# Shaping a minibinder against a DUF4913 protein

An isoleucine in the loop at the end of the target's chain is the most distinctive residue of this site, with side chains from the binder's helix and strands gathered around it. The target is a DUF4913 domain-containing protein from Arthrobacter jiangjiafuii, and the design is a 63-residue minibinder.

Target sequence: MRHAPVSRSVNEFFRDYLRHVYKRRVGHSRCWNPEWWRVDEAVVRLESLWRAWEFLRQDASTGTSIWFRDHADHHMNALMDADGPFGDSLAETGWGDPLPHTEPPEGLFPDIRE

Starting binder: HLTEDEKLIVRNFKLMLQLRAEEYGIKSIEMLPDYTFIVKTKEGTYIPRLIDGKYKAEFIPNQ

Modelled complex:
């Protein structure tokens, strides 16, 4: 990464940004587990989505638009699929609510170089 | 004997090393029986140890 990231971890990215800007009604046709960090696929996809966002947001003209089209919609639709990794979640949200999130155990997302 | 949270921390630490291998210049990853990792990189070796439910790493630079 050529520039210092806004978020220090994928957890900060989800907690402070993604869950507030990528809202969907959960518990109807779409699924999301507040403990997403227990699921390897979710960790891998969200890490990739976060890294793409840190890069693409540097392009003020089209970066966010490309990020939604090429990355966010793709990964989030895959994760929220009723047959996907969160299909057994009982979490529910209303319209406008941030995506469900429970804070992970301390130290779950360390940076080895720190 | 690991708690359930510690099992998750160990599993996720290994996953994060694998995901960030290119960024960190990682050449190899080995996990010891006590859940210490030996992580060899282009610049040296990290030795992350599980202490109080968290990984803390010592770094030994190449000569």
């Amino acid at each position: 990464m050529r520039h210092a990231p806004v978020s220090r971890s994928v957890n900060e990215f989800f907690r402070d940004y993604l869950r507030h800007v990528y809202k969907r009604r959960v518990g109807h046709s779409r699924c999301w587990n507040p403990e997403w960090w227990r699921v390897d696929e979710a960790v891998v996809r969200l890490e990739s989505l976060w890294r793409a966002w840190e890069f693409l947001r540097q392009d003020a003209s089209t970066g966010t638009s490309i990020w939604f089209r090429d990355h966010a919609d793709h990964h989030m639709n895959a994760l929220m699929d009723a047959d996907g990794p969160f299909g057994d979640s009982l979490a529910e949200t209303g319209w406008g609510d941030p995506l469900p999130h429970t804070e992970p155990p301390e130290g779950l997302f360390p940076d080895i170089r720190e | 004997h690991l708690t359930e949270d510690e099992k998750l921390i160990v599993r996720n630490f290994k996953l994060m090393l694998q995901l960030r291998a290119e960024e960190y210049g990682i050449k190899s990853i080995e996990m010891l029986p006590d859940y210490t990792f030996i992580v060899k990189t282009k610049e040296g070796t990290y030795i992350p140890r599980l202490i109080d439910g968290k990984y803390k790493a010592e770094f030994i630079p190449n000569q």

All structures here are computer predictions, and all outcomes are calculated from their interfaces rather than measured.

That isoleucine, I112, meets binder F13, Y24, V39, Y46 and P48. The binder's first helix also lays L8, L15 and L19 against the target's helices, while its R11, R20 and E23 form salt bridges.

## Round 1: L8I+P48D+K54S

Relative to the starting design, L8I+P48D+K54S does essentially nothing to predicted binding. On the helix, I8 keeps target R38 and L108 but loses W37. On the third strand, D48 trades packing against target I112 for a salt bridge with R113, and on the fourth, S54 gives up the bridge to target E106. Binder V39 and Y46 also leave I112. Gains and losses may cancel, and the start remains the running best.

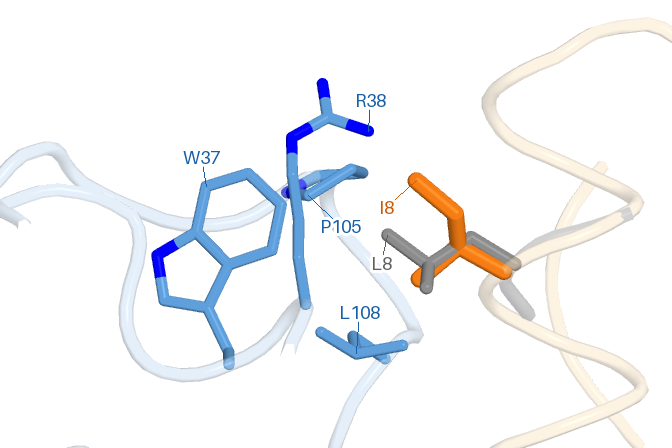
L8I, with the old side chain gray, the new one orange, and target W37, R38, P105 and L108 blue. In every panel, a dashed line is a polar contact in that particular model; the description keeps to bonds found in a majority of the models.

## Round 2: R11L

The R11L variant is predicted to bind worse. Binder R11 forms a salt bridge with target D40 and a hydrogen bond to the backbone of R38. A leucine side chain can do neither, which probably explains the loss, although the variant has no reliable pose to inspect.

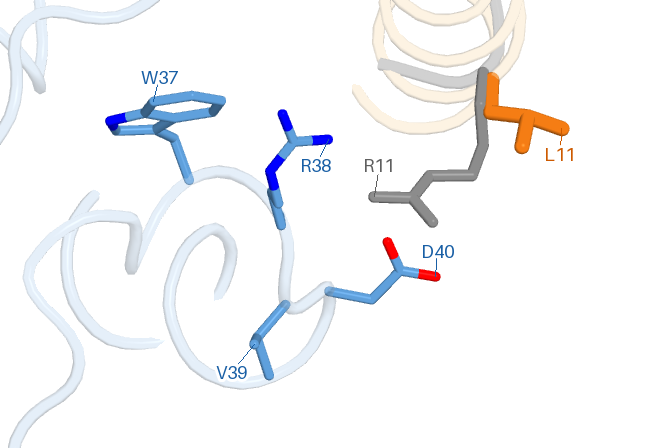
R11L beside target W37, R38, V39 and D40.

## Round 3: N12E

Against the target, N12E performs far worse than the running best in the prediction. Binder N12 rests against target L108 and hydrogen-bonds to its backbone. Where E12 would sit is uncertain, but glutamate lacks the amide's hydrogen-bond donor and may bring an unpaired charge into the interface.

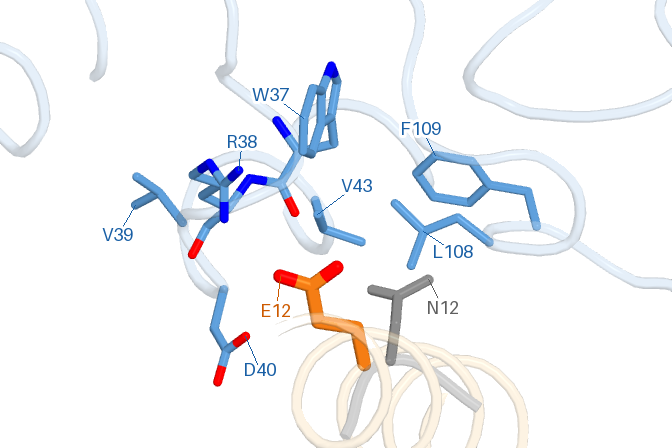
N12E, laid onto the earlier design's pose, near target D40, V43, L108 and F109.

## Round 4: I9V+Y24F+Y46L

In I9V+Y24F+Y46L, the modelled association is weaker than in the running best. Binder V9 settles against target L108, but F24 loses the tyrosine's hydrogen bond to target D111, and neither F24 nor L46 holds on to I112 or R113. Binder F13 also leaves the loop. Losing the tyrosines is the likely cost, though no edit is isolated.

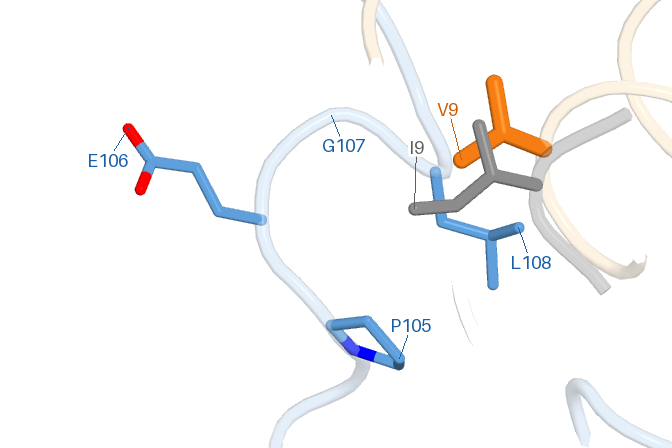
I9V alongside target P105, E106, G107 and L108.

## Round 5: M16L

M16L leaves predicted binding essentially unchanged. Midway along the binder helix, M16 only grazes target V43, E47 and F109, whereas leucine sits against F109 and I112. Binder V39 and Y46 lose I112 at the same time, so the new packing may merely replace the old. The edit is not kept.

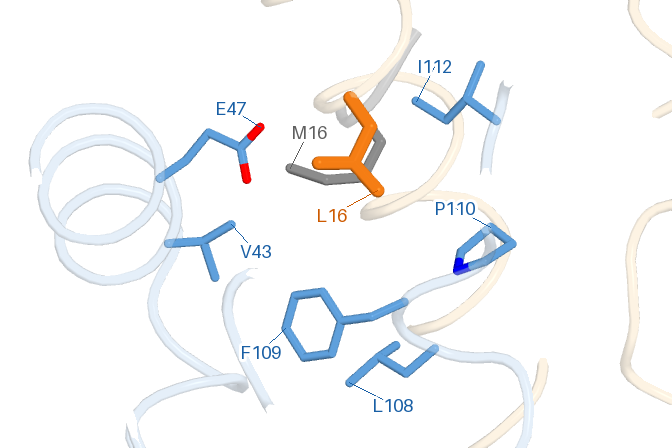
M16L among target V43, E47, F109 and I112.

## Round 6: L8R

With L8R, the binder is expected to hold the target less well. Binder L8 lies against target W37, R38 and L108. The variant cannot be placed with confidence, but arginine would plausibly fit badly in a largely nonpolar patch that already has a positive charge beside it.

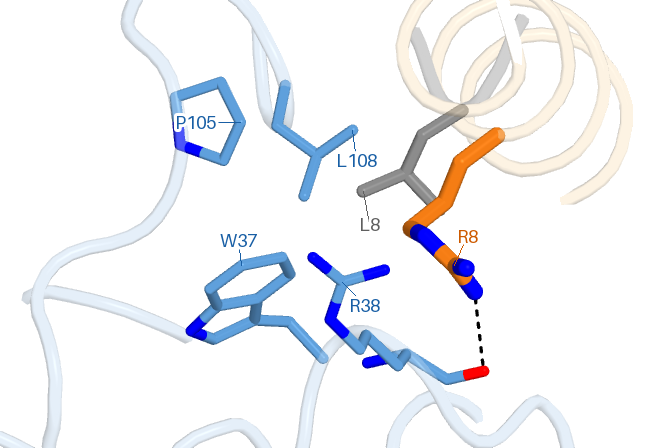
L8R near target W37, R38, P105 and L108.

## Round 7: F13E

F13E fares worse than the running best in the calculation. The binder's ring covers target P110 and I112, while glutamate finds no lasting contact. Binder Y24 also loses its packing against I112 and R113. This stretch of loop appears to prefer a nonpolar face to a carboxylate.

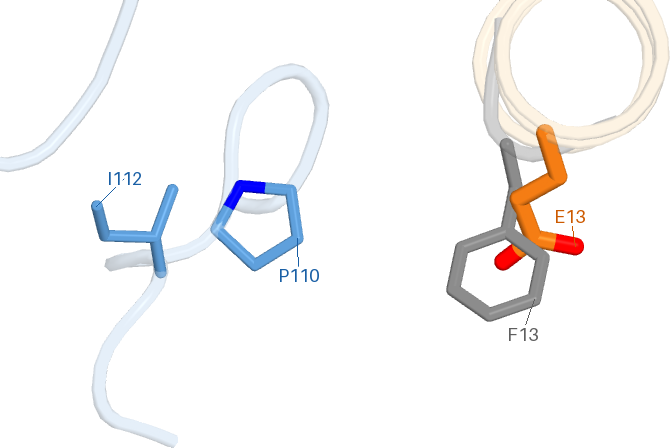
F13E opposite target P110 and I112.

## Round 8: L19Q

In L19Q, predicted binding is about as strong as in the running best. Glutamine preserves the leucine's contacts with target V44 and E47 and adds hydrogen bonds to S48 and the V44 backbone. However, binder N12 loses its hydrogen bond to target L108. That loss, or the cost of stripping water from an amide, may offset the gains. The starting design still stands.

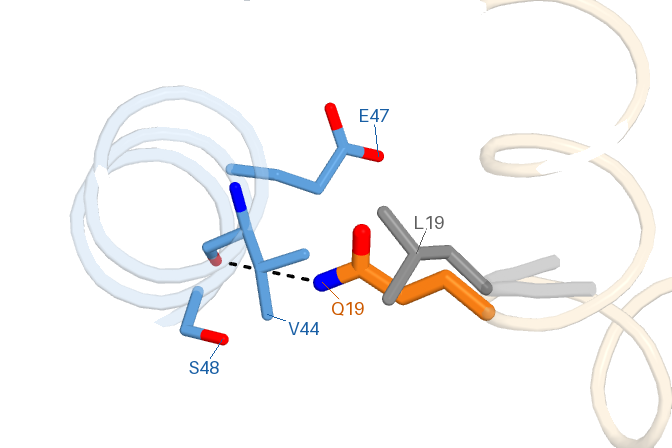
L19Q with target V44, E47 and S48.

## Round 9: R11K

R11K improves predicted binding and becomes the running best. Lysine keeps the packing and salt bridge with target D40 but drops the hydrogen bond to the R38 backbone. Together with R11L, this suggests that positive charge is what position 11 needs. The contacts do not explain why lysine beats arginine.

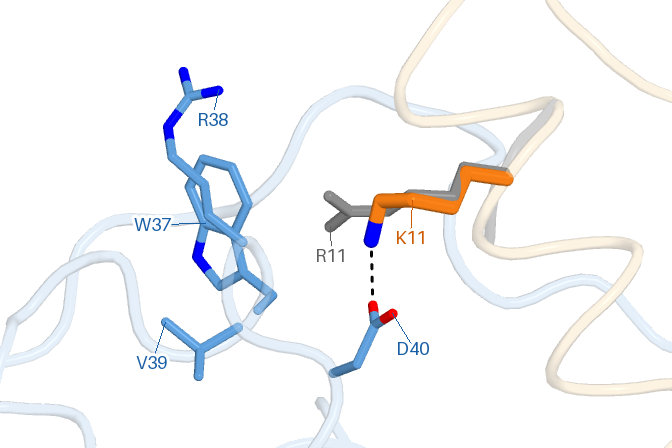
R11K beside target W37, R38, V39 and D40.

## Round 10: F13Y

Added to R11K, F13Y is predicted to bind about the same. Tyrosine covers target P110 and I112 as phenylalanine does, and its hydroxyl gains no hydrogen bond to the target. The shared ring seems to do the work here, and F13 stays.

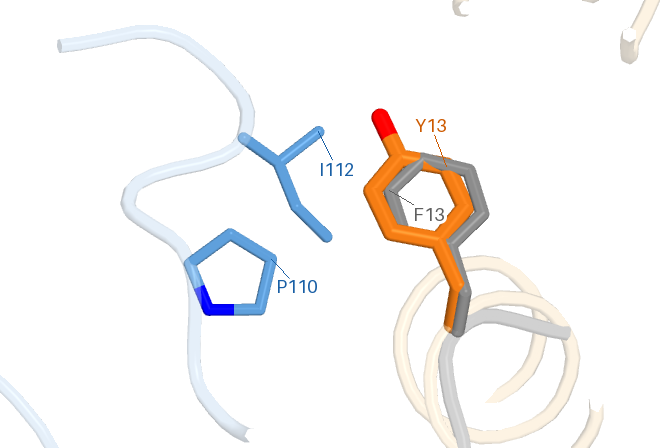
F13Y next to target P110 and I112.

## Round 11: Y24E

Y24E performs far worse than the running best in the model. At the end of the binder helix, Y24 hydrogen-bonds to target D111 and leans on I112 and R113. Glutamate replaces all this with a salt bridge to R113, and binder F13 and Y46 lose I112 too. A charge pair apparently cannot substitute for the aromatic cluster around the loop.

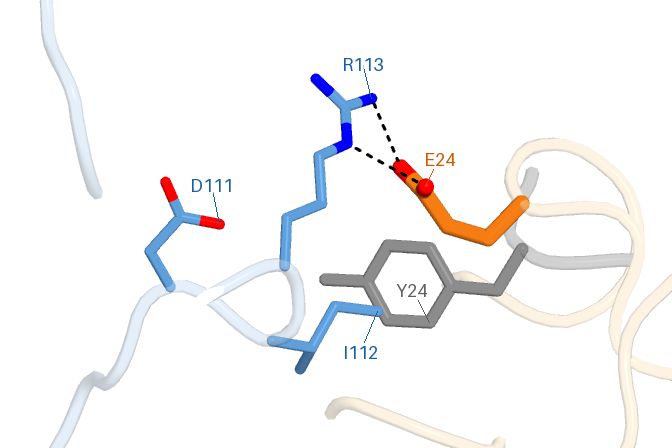
Y24E with target D111, I112 and R113.

## Round 12: L17A

In L17A, the computed interaction is stronger than in the running best. This helix position touches target I112 with either side chain. Elsewhere, binder A57 on the fourth strand gains a backbone-to-backbone hydrogen bond with target E114, while binder Y46 loses I112 and binder E23 loses its bridge to R113. The smaller side chain may let the target's tail settle closer to the strand. The running best is now R11K+L17A.

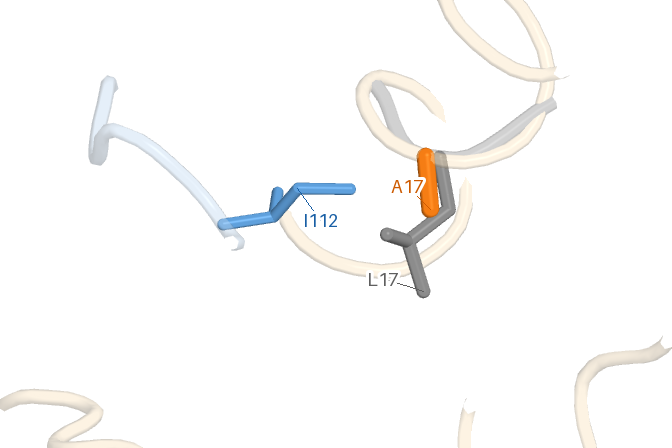
L17A beside target I112.

## Round 13: F13Y

On the R11K+L17A background, F13Y sharply reduces predicted binding. F13 lies against target P110 and I112, but Y13 makes no stable contact. The same edit is neutral in round 10, and only L17A separates the two cases, so the alanine may alter how the loop accommodates the hydroxyl.

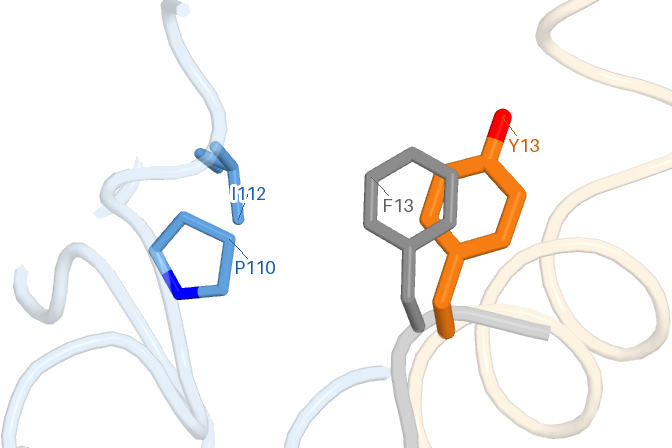
F13Y with target P110 and I112.

## Round 14: M16L

Added to R11K+L17A, M16L is expected to bind worse. Leucine turns the methionine's glancing contacts into packing against target F109, but the backbone hydrogen bond between binder A57 and target E114 disappears. In round 5 that bond is not there to lose, which could explain why the edit is harmless then.

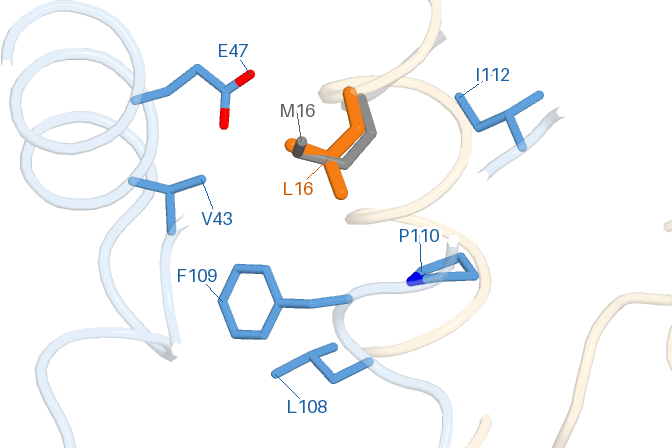
M16L near target V43, E47, F109 and I112.

## Round 15: I9V+L19Y+R20K

I9V+L19Y+R20K does far worse than the running best in the prediction. Before these helix edits, I9 touches target L108, L19 touches V44 and E47, and R20 forms a salt bridge with E47. Afterwards there is no trustworthy pose. Tyrosine might crowd the target helix, or lysine might pair less well with E47, but the effects cannot be separated.

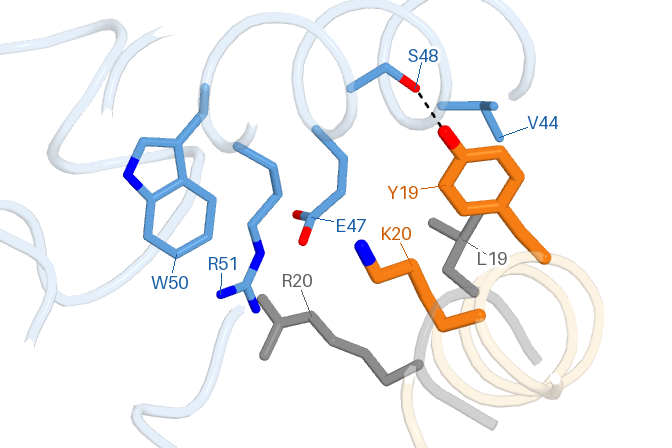
R20K and L19Y facing target V44, E47, S48, W50 and R51.

## Round 16: F13Y+M31Q+P48A

In F13Y+M31Q+P48A, predicted binding is stronger than in the running best. Y13 keeps the ring's contacts with target P110 and I112 and adds a hydrogen bond to the I112 backbone. Binder position 31, on the first strand, has no persistent target contact before or after. A48 loses the proline's faint touch on I112, and binder A57 gains packing against target R113.

Since F13Y alone does far worse on this background, M31Q, P48A or both must change the result, perhaps by making room for the loop. All three edits are carried forward.

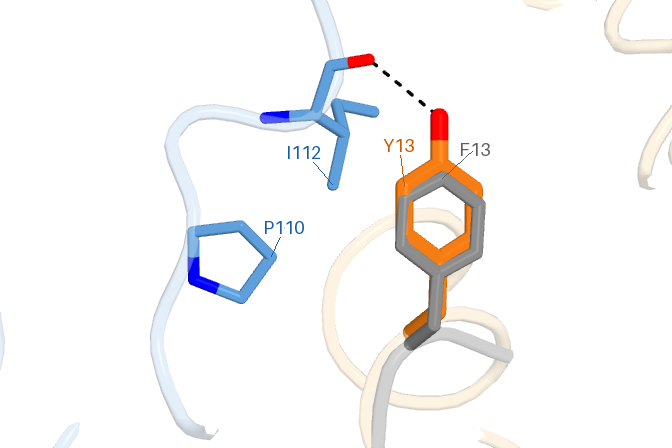
F13Y against target P110 and I112.

## The final design

The overall best is R11K+F13Y+L17A+M31Q+P48A. It is predicted to bind far better than the start, and its interface is modelled with confidence.

Final binder: HLTEDEKLIVKNYKLMAQLRAEEYGIKSIEQLPDYTFIVKTKEGTYIARLIDGKYKAEFIPNQ

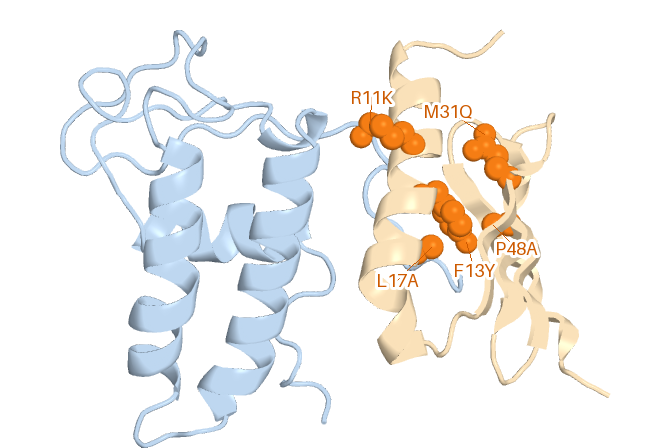
The final complex, with the target pale blue, the binder pale orange, and side chains that differ from the start as orange spheres.

## What this target wants

The predictions favor a binder helix that spans the target's helices and terminal loop. Toward its start, they favor leucine at 8 against target W37 and L108, a positive charge at 11 for target D40, preferably lysine, and asparagine at 12 for the L108 backbone. Binder L15 and L19 cover the patch around target V43 and V44, with glutamine tolerated at 19. Binder R20 and E23 pair with target E47 and R51, though neither is edited alone.

Around target I112, the predictions favor an aromatic ring at binder position 13, tyrosine at 24 and a small alanine at 17, with the backbone of binder A57 reaching target E114. Tyrosine at 13 depends on its surroundings, and improves on phenylalanine only in the company of M31Q+P48A.

They disfavor glutamate at binder positions 12, 13 and 24, arginine at 8, leucine at 11, and leucine at 16 once A17 is present, as well as the combinations I9V+Y24F+Y46L and I9V+L19Y+R20K. In these models, a new salt bridge or hydrogen bond has to be weighed against the contacts that disappear with it.